# Mutating a minibinder against an archaeal TIGR00270 protein

The target is an archaeal protein of the TIGR00270 family, and the sequence used here may cover just one domain of it. The binding site combines loops, helices and short stretches of strand, and the binder is a helical protein of 80 residues. All structures and changes in binding come from a computational model that scores predicted interfaces, so nothing here is measured.

Target sequence: MILLPYCDLCGKETKVLYRVIIEGSEMLVCEECAKLGRTLGRIDYRRPPKRTLSQRLEDAGRDVTEEDLLVEDFGERIKRAREKLGLTREDLARLIGIKVSLLAKIENNELIPEDKVRKKIERVLKIKLTY

Starting binder: SIRDMVLIFLKMNLSPRLYRRAERIAERMDPDSEDAVQSAMWDIAQMVDDDDPDSEATRRFFRNANRLQLILKKIFRRRQ

Modelled complex:
């Protein structure tokens, strides 16, 4: 769990964030990213903490709701299914057409595969990785 | 614009050398096609991994890229 304030768009860690609308979505972004949209407000986290952690978790919860539609343990599911079929990581990477280092990151939940790659994985391993 | 969102993300997360390469990919993609944007981000992820698969900068890039992908999915969903 990350407790530091960060820009929703670029990930810059900063104690001053701007509540902006970019492409119709409300998000908390750094000053540079705020230039892409209409600013609604400013939040300064340099003040003594009150319930800031609770507020950030609530805000993240709204965004995380969409993450829940994608299975959170997709990497582990891929690894288990691959091992059940007796495939090495190199074998699976070759079958789906990606580098083994990228597959390793996917299996460790470090990289979310694009939809086309995810569907290939689902097809090869005969598993489902959504909802 | 979605192209501007991707470009600023790349500028803030990549070295100038990698940004110049990634910028060309982002400039060629169709920013109104979710498939095109996903494919561009995937190509950039492969480029970053090829350059240095195990560095802290690469891990940070992937964490931030995962967040951007979720935001982009939300934006494209609203357009449908």
């Amino acid at each position: 769990m990350i407790l530091l304030p960060y820009c929703d768009l670029c990930g810059k860690e900063t104690k001053v964030l701007y509540r902006v609308i970019i492409e119709g979505s409300e998000m908390l972004v750094c000053e540079e990213c705020a230039k892409l949209g209409r600013t609604l407000g400013r939040i300064d986290y340099r003040r003594p903490p009150k319930r800031t952690l609770s507020q950030r978790l609530e805000d993240a919860g709204r965004d995380v709701t969409e993450e829940d539609l994608l299975v959170e343990d997709f990497g582990e599911r891929i690894k288990r299914a691959r091992e059940k079929l007796g495939l090495t990581r190199e074998d699976l990477a070759r079958l789906i057409g990606i580098k083994v280092s990228l597959l390793a990151k996917i299996e460790n939940n470090e990289l979310i595969p694009e939809d086309k790659v995810r569907k290939k994985i689902e097809r090869v391993l005969k598993i489902k990785l959504t909802y | 614009s979605i192209r501007d969102m991707v470009l600023i993300f790349l500028k803030m997360n990549l070295s100038p050398r990698l940004y110049r390469r990634a910028e060309r990919i982002a400039e060629r993609m169709d920013p109104d096609s979710e498939d095109a944007v996903q494919s561009a981000m995937w190509d950039i992820a492969q480029m970053v991994d090829d350059d240095d698969p195990d560095s802290e900068a690469t891990r940070r890039f992937f964490r931030n890229a995962n967040r951007l992908q979720l935001i982009l999915k939300k934006i494209f969903r609203r357009r449908q």

At the outset, the binder's first helix lies against target L9, C10 and L36. Its third helix faces the target from K99 to V117, and its fourth runs from target K105 and I112 across to E23. Each round tests a mutation on the working design, the best sequence so far.

## N13Y

Can tyrosine replace a small polar residue on the first helix? Binder N13 hydrogen bonds to the backbone of target C10. With N13Y, the modelled interaction gets far weaker, and the starting sequence stays in place. No reliable pose emerges, so the new contacts are unknown. The ring may simply be too large to sit where the amide does.

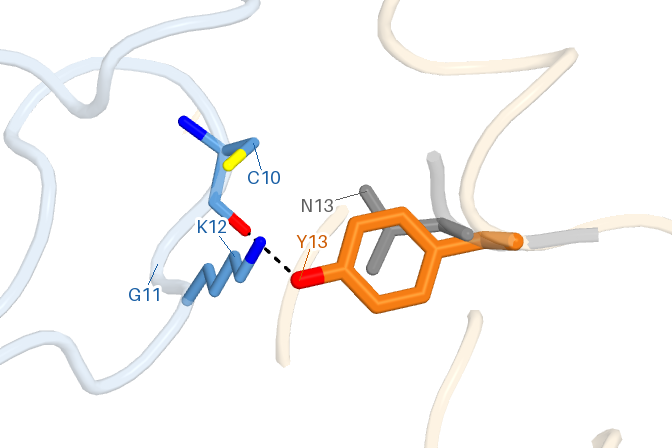
N13Y near target C10, G11 and K12, with the old side chain in gray, the new one in orange and target residues in blue. Dashes in these pictures mark polar contacts in a single prediction; the text goes by what most predictions agree on, which may be fewer bonds.

## K74I

What does isoleucine do in place of a lysine on the fourth helix? Binder K74 has no steady partner on the target. K74I is superior by the score and becomes the working design. I74 packs against target L57, and binder R67 picks up target L53, although binder N64 loses target G11. A greasy side chain probably suits this leucine-bearing helix better than a flexible, charged one.

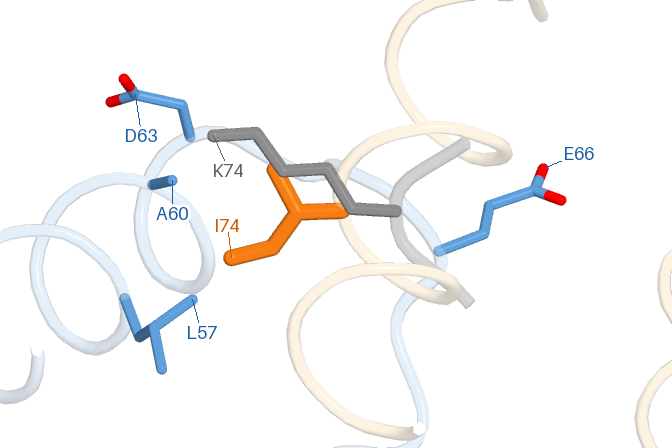
K74I with target L57, A60, D63 and E66.

## S39F

How does an aromatic ring fare at binder position 39? In the working design, this third-helix serine only grazes target E114. S39F leaves the score about level and is not kept. F39 rests against target E114 and K116, but these charged neighbors probably offer a ring little hydrophobic burial.

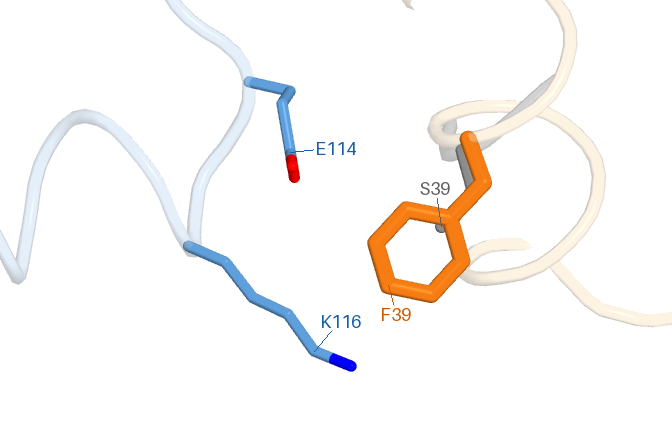
S39F beside target E114 and K116.

## I8V

Does one carbon matter on the first helix? Binder I8 packs against target L9, E32, C33 and L36. The modelled interaction is about as strong with I8V, and isoleucine stays. V8 reaches only L36, while far away binder R77 forms a salt bridge with target D68. Either the lost packing is worth little or the distant gain offsets it.

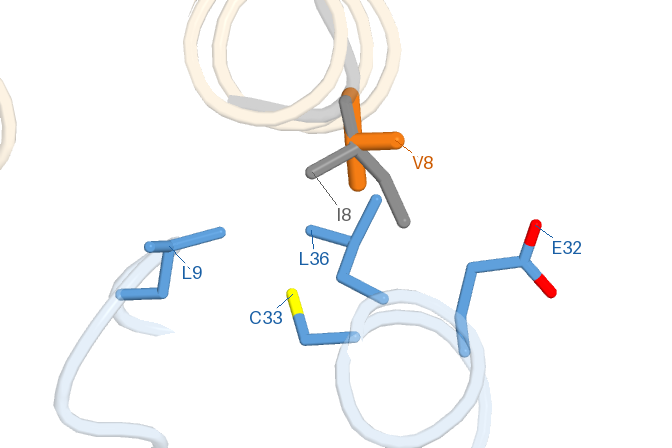
I8V among target L9, E32, C33 and L36.

## W42K

What happens when a third-helix tryptophan becomes lysine? Binder W42 lies against target L111, P113, E114 and V117. W42K is inferior by the score, so it is dropped. K42 finds no lasting contact, even with the acidic E114, and binder I74 comes away from target L57. A slim, charged chain seems unable to cover this mostly nonpolar patch as a broad ring does.

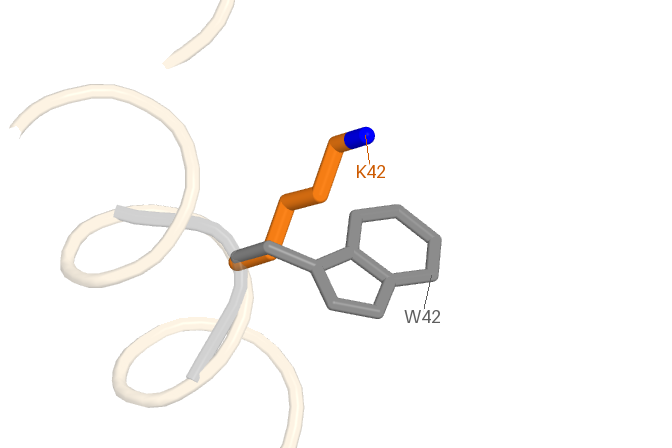
W42K with the old binder laid onto the new pose, where no target residue is close enough to draw.

## D49I

Can a hydrophobic residue stand in for an aspartate on the third helix? Binder D49 hydrogen bonds to target S101, touches L102 and forms a salt bridge with K105. D49I makes little difference to the score, and the working design is unchanged. I49 packs against the same target residues, so nonpolar contact may roughly repay the lost polar bonds.

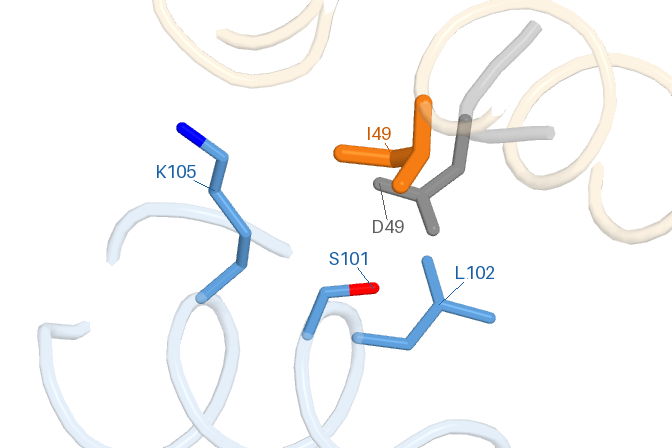
D49I with target S101, L102 and K105.

## D49H

And histidine at the same spot? It replaces the same binder aspartate, with its links to target S101, L102 and K105. This time the modelled interaction gets stronger, and D49H joins the working design.

H49 packs against all of those residues. Binder D54 takes over the salt bridge to target K105, binder R77 pairs with target D68, and binder I74 reaches target G61. Isoleucine touches the same neighbors without a gain, so removing the charge cannot be the whole explanation. The flat, polar ring may fit this mixed surface better, or the new contacts elsewhere may be responsible.

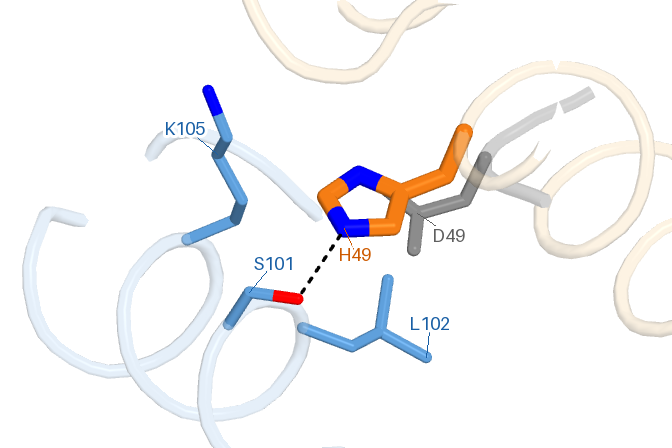
D49H with target S101, L102 and K105.

## Q38Y

Will tyrosine serve where glutamine sits on the third helix? Binder Q38 packs against target D115 and hydrogen bonds to both its backbone and its side chain. Q38Y proves inferior by the score and is set aside. Y38 only brushes target E114 and D115, and binder S39 loses a hydrogen bond to E114. Glutamine's amide can donate and accept bonds at once, in a geometry that tyrosine probably cannot match.

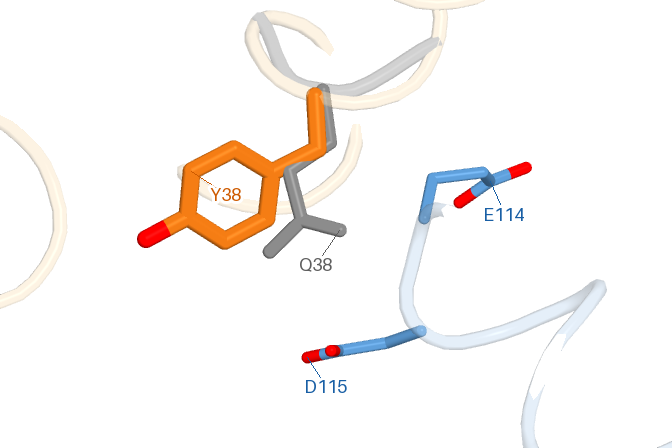
Q38Y near target E114 and D115.

## D50A

How much does the charge at binder position 50 contribute? D50, on the third helix, forms a salt bridge with target K99. With D50A the modelled interaction holds about steady, and the mutation is not adopted. A50 has no consistent target contact. The bridge appears dispensable, as is common when water competes for both partners.

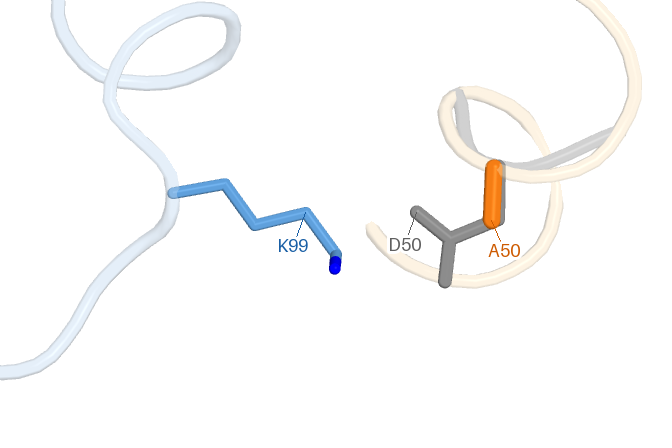
D50A opposite target K99.

## S1L

What about leucine at the binder's N terminus? S1 hydrogen bonds through its backbone to target E23. S1L weakens the modelled interaction, so serine remains. L1 packs against target E23 and L36, but the hydrogen bond is gone, as is the contact between binder I74 and target G61. Fitting the larger side chain may pull the terminus out of bonding position.

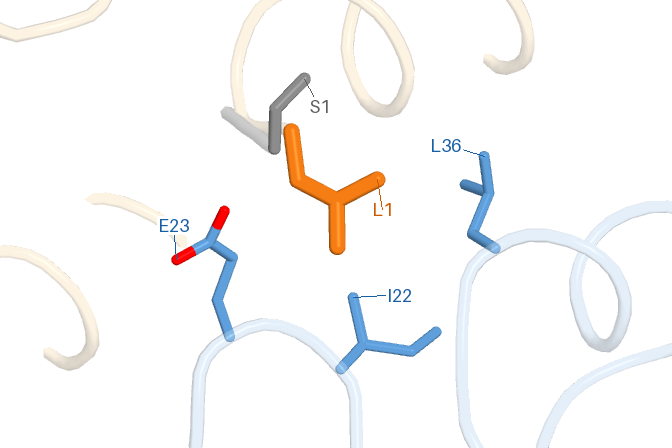
S1L with target I22, E23 and L36.

## A45I

What follows if a third-helix alanine grows into isoleucine? Binder A45 scarcely reaches target L111. A45I comes out superior by the score and is carried forward alongside K74I and D49H. I45 packs against L111, probably filling space left empty a helical turn from binder W42. Binder Q69 trades packing on target I112 for a hydrogen bond to its backbone, while binder S39 and H49 let go of target E114 and K105, respectively.

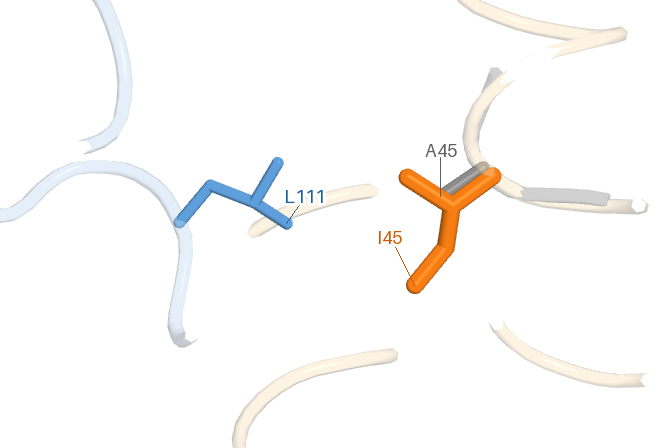
A45I next to target L111.

## R67Q

Does binder position 67 need its positive charge? This fourth-helix arginine packs against target D8 and L53. R67Q scores about the same, and arginine stays. Q67 retains L53 and hydrogen bonds to the backbone of D8, suggesting that a flexible polar chain is enough, with or without a charge.

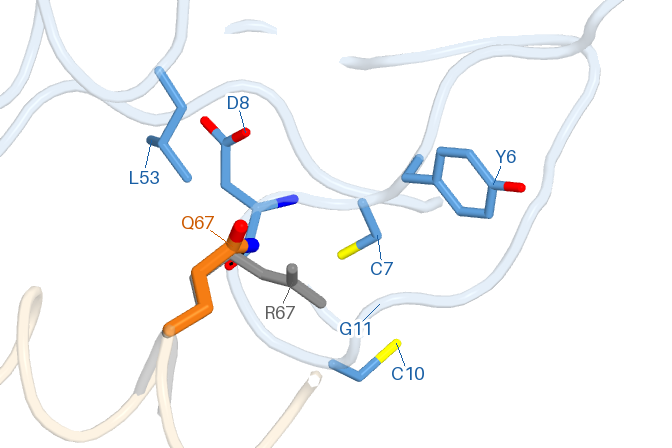
R67Q with target Y6, C7, D8, C10, G11 and L53.

## N66H

Can histidine take over from the asparagine next door? Binder N66 hydrogen bonds to the backbone of target E110 and I112, and packs against L111 and I112. The modelled interaction becomes much weaker with N66H, which is discarded. H66 keeps only the packing on I112, and binder Q38 loses its bond to the backbone of target D115. Backbone groups leave little freedom in bonding geometry, so the compact amide probably fits where a ring cannot.

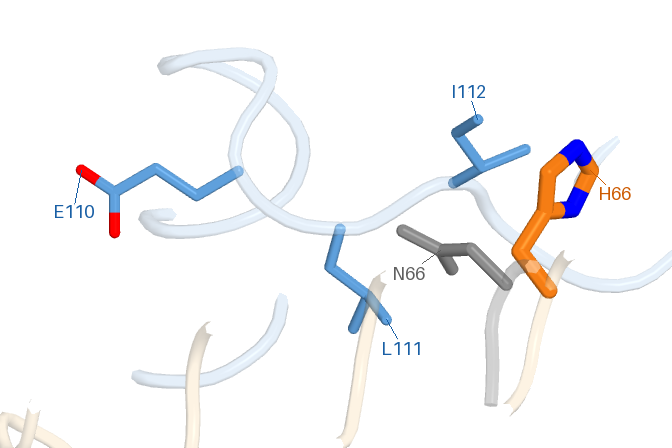
N66H against target E110, L111 and I112.

## R67Y

How does position 67 respond to a ring? Binder R67 still rests on target D8 and L53. R67Y is inferior by the score and goes no further. Y67 packs along the target helix at L53, R56 and L57 but leaves D8, and binder I2 loses its backbone bond to target E23. Arginine and glutamine both reach D8, so bridging that loop and the helix may matter more than extra packing on the helix alone.

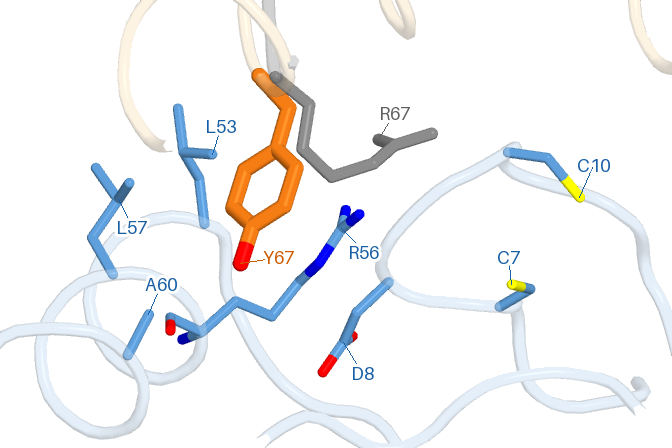
R67Y with target C7, D8, C10, L53, R56, L57 and A60.

## W42S

Could a small polar residue work at binder position 42? W42 now touches target L102 as well as L111, P113, E114 and V117. With W42S, the modelled interaction is far weaker, and tryptophan stays. S42 hydrogen bonds to E114 but abandons the rest, and binder Q38 loses its hold on target D115. Together with the lysine result, this suggests that the large ring covers the nonpolar patch and steadies neighboring contacts.

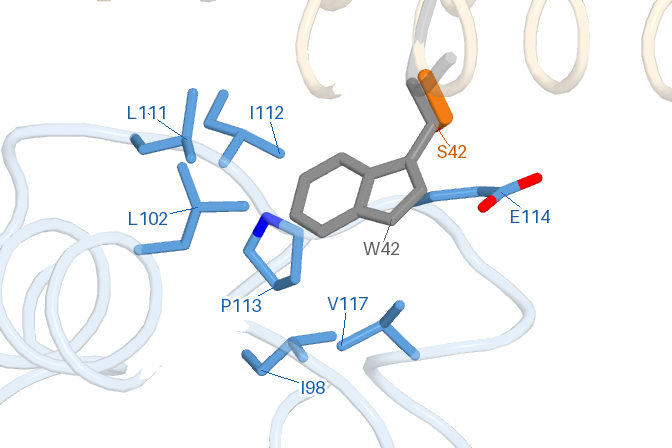
W42S with target I98, L102, L111, I112, P113, E114 and V117.

## M12F

Does phenylalanine differ from methionine on the first helix? Binder M12 packs against target C10 and E32. The score hardly moves with M12F, so the working design keeps methionine. F12 touches the same residues, and either nonpolar side chain seems adequate here.

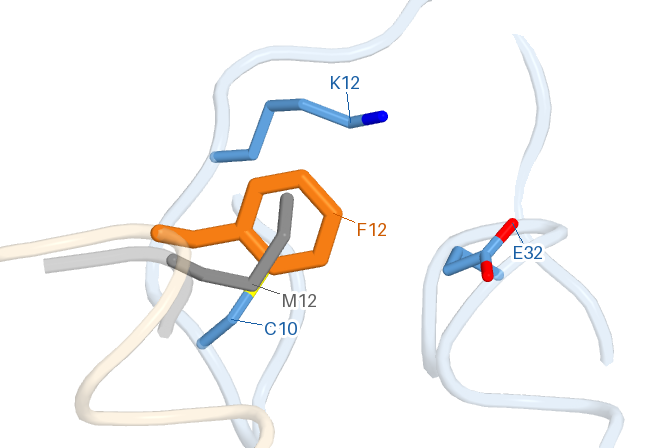
M12F near target C10, K12 and E32.

## R59M

What can methionine do at binder position 59? The arginine on this part of the fourth helix has no stable target contact. R59M is about even by the score and is not retained. M59 packs against target K105 and E110, but binder I2 loses its backbone bond to target E23. As with S39F, packing against charged residues seems to bring little net gain.

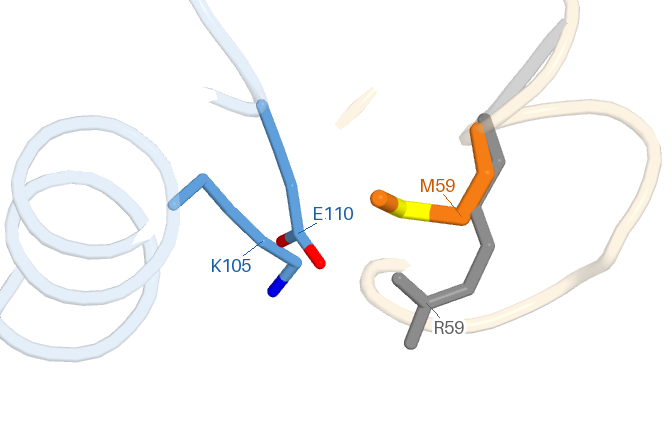
R59M beside target K105 and E110.

## D4F

How does phenylalanine fare in place of an aspartate on the first helix? Binder D4 makes only glancing contact with target L36. D4F gives a weaker modelled interaction and is left out. F4 gets no firmer hold on L36. Meanwhile binder M5 and I8 both lose target L9, and I8 also loses target E32. Despite some gains on the fourth helix, the ring appears to unsettle the first helix without finding a place to pack.

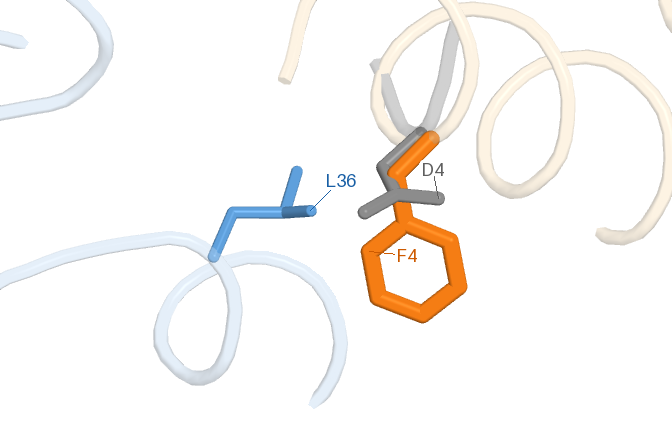
D4F near target L36.

## R59E

What if the charge at position 59 is reversed? Binder R59 still lacks a steady partner. R59E leaves the modelled interaction essentially unchanged and is not taken up. E59 forms no lasting contact either, even with target K105 nearby. Arginine, methionine and glutamate all score alike, suggesting that this position contributes little.

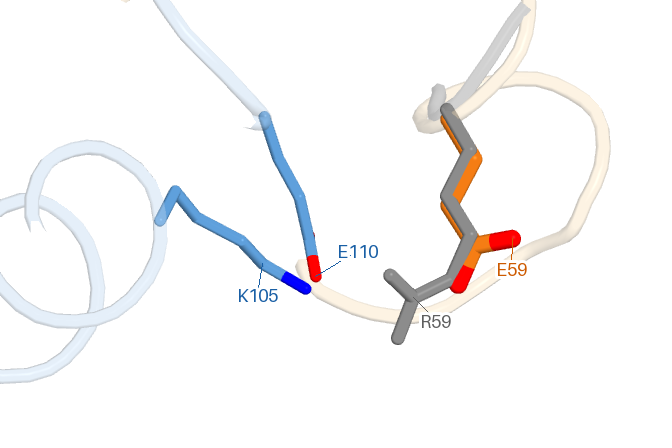
R59E with target K105 and E110.

## The resulting design

The best design is D49H+A45I+K74I. It is far superior to the start by the score, and its interface is predicted with confidence.

Final binder: SIRDMVLIFLKMNLSPRLYRRAERIAERMDPDSEDAVQSAMWDIIQMVHDDDPDSEATRRFFRNANRLQLILKIIFRRRQ

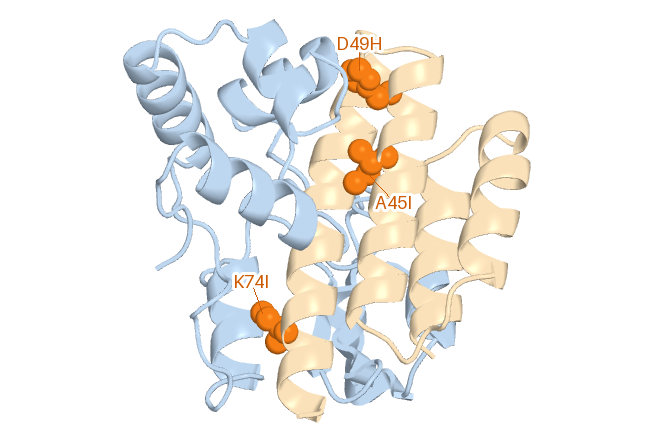
The whole final complex, with the target in pale blue, the binder in pale orange and side chains that differ from the start as orange spheres.

## What this target wants from a binder

The predictions favor hydrophobic side chains where they meet the target's own nonpolar surface. Binder W42 covers target L102, L111, P113 and V117, with I45 adding to the packing on L111 and I74 meeting target L57. At binder position 49, histidine is favored over aspartate or isoleucine for the mixed surface around target S101 and L102.

They also favor amides that bond to the target's backbone: binder N13 to target C10, Q38 to D115, and N66 to E110 and I112. Binder position 67 does best with a flexible polar chain, arginine or glutamine, spanning target D8 and L53. Binder positions 8, 12, 39, 50 and 59 tolerate the substitutions tried, without benefiting from them.

The changes to avoid, on these predictions, are swapping those amides for the rings tried, putting lysine or serine at binder position 42, and adding bulk at positions 1 and 4 or tyrosine at 67. Extra packing is favored mainly where it reaches a nonpolar partner and leaves the backbone hydrogen bonds intact.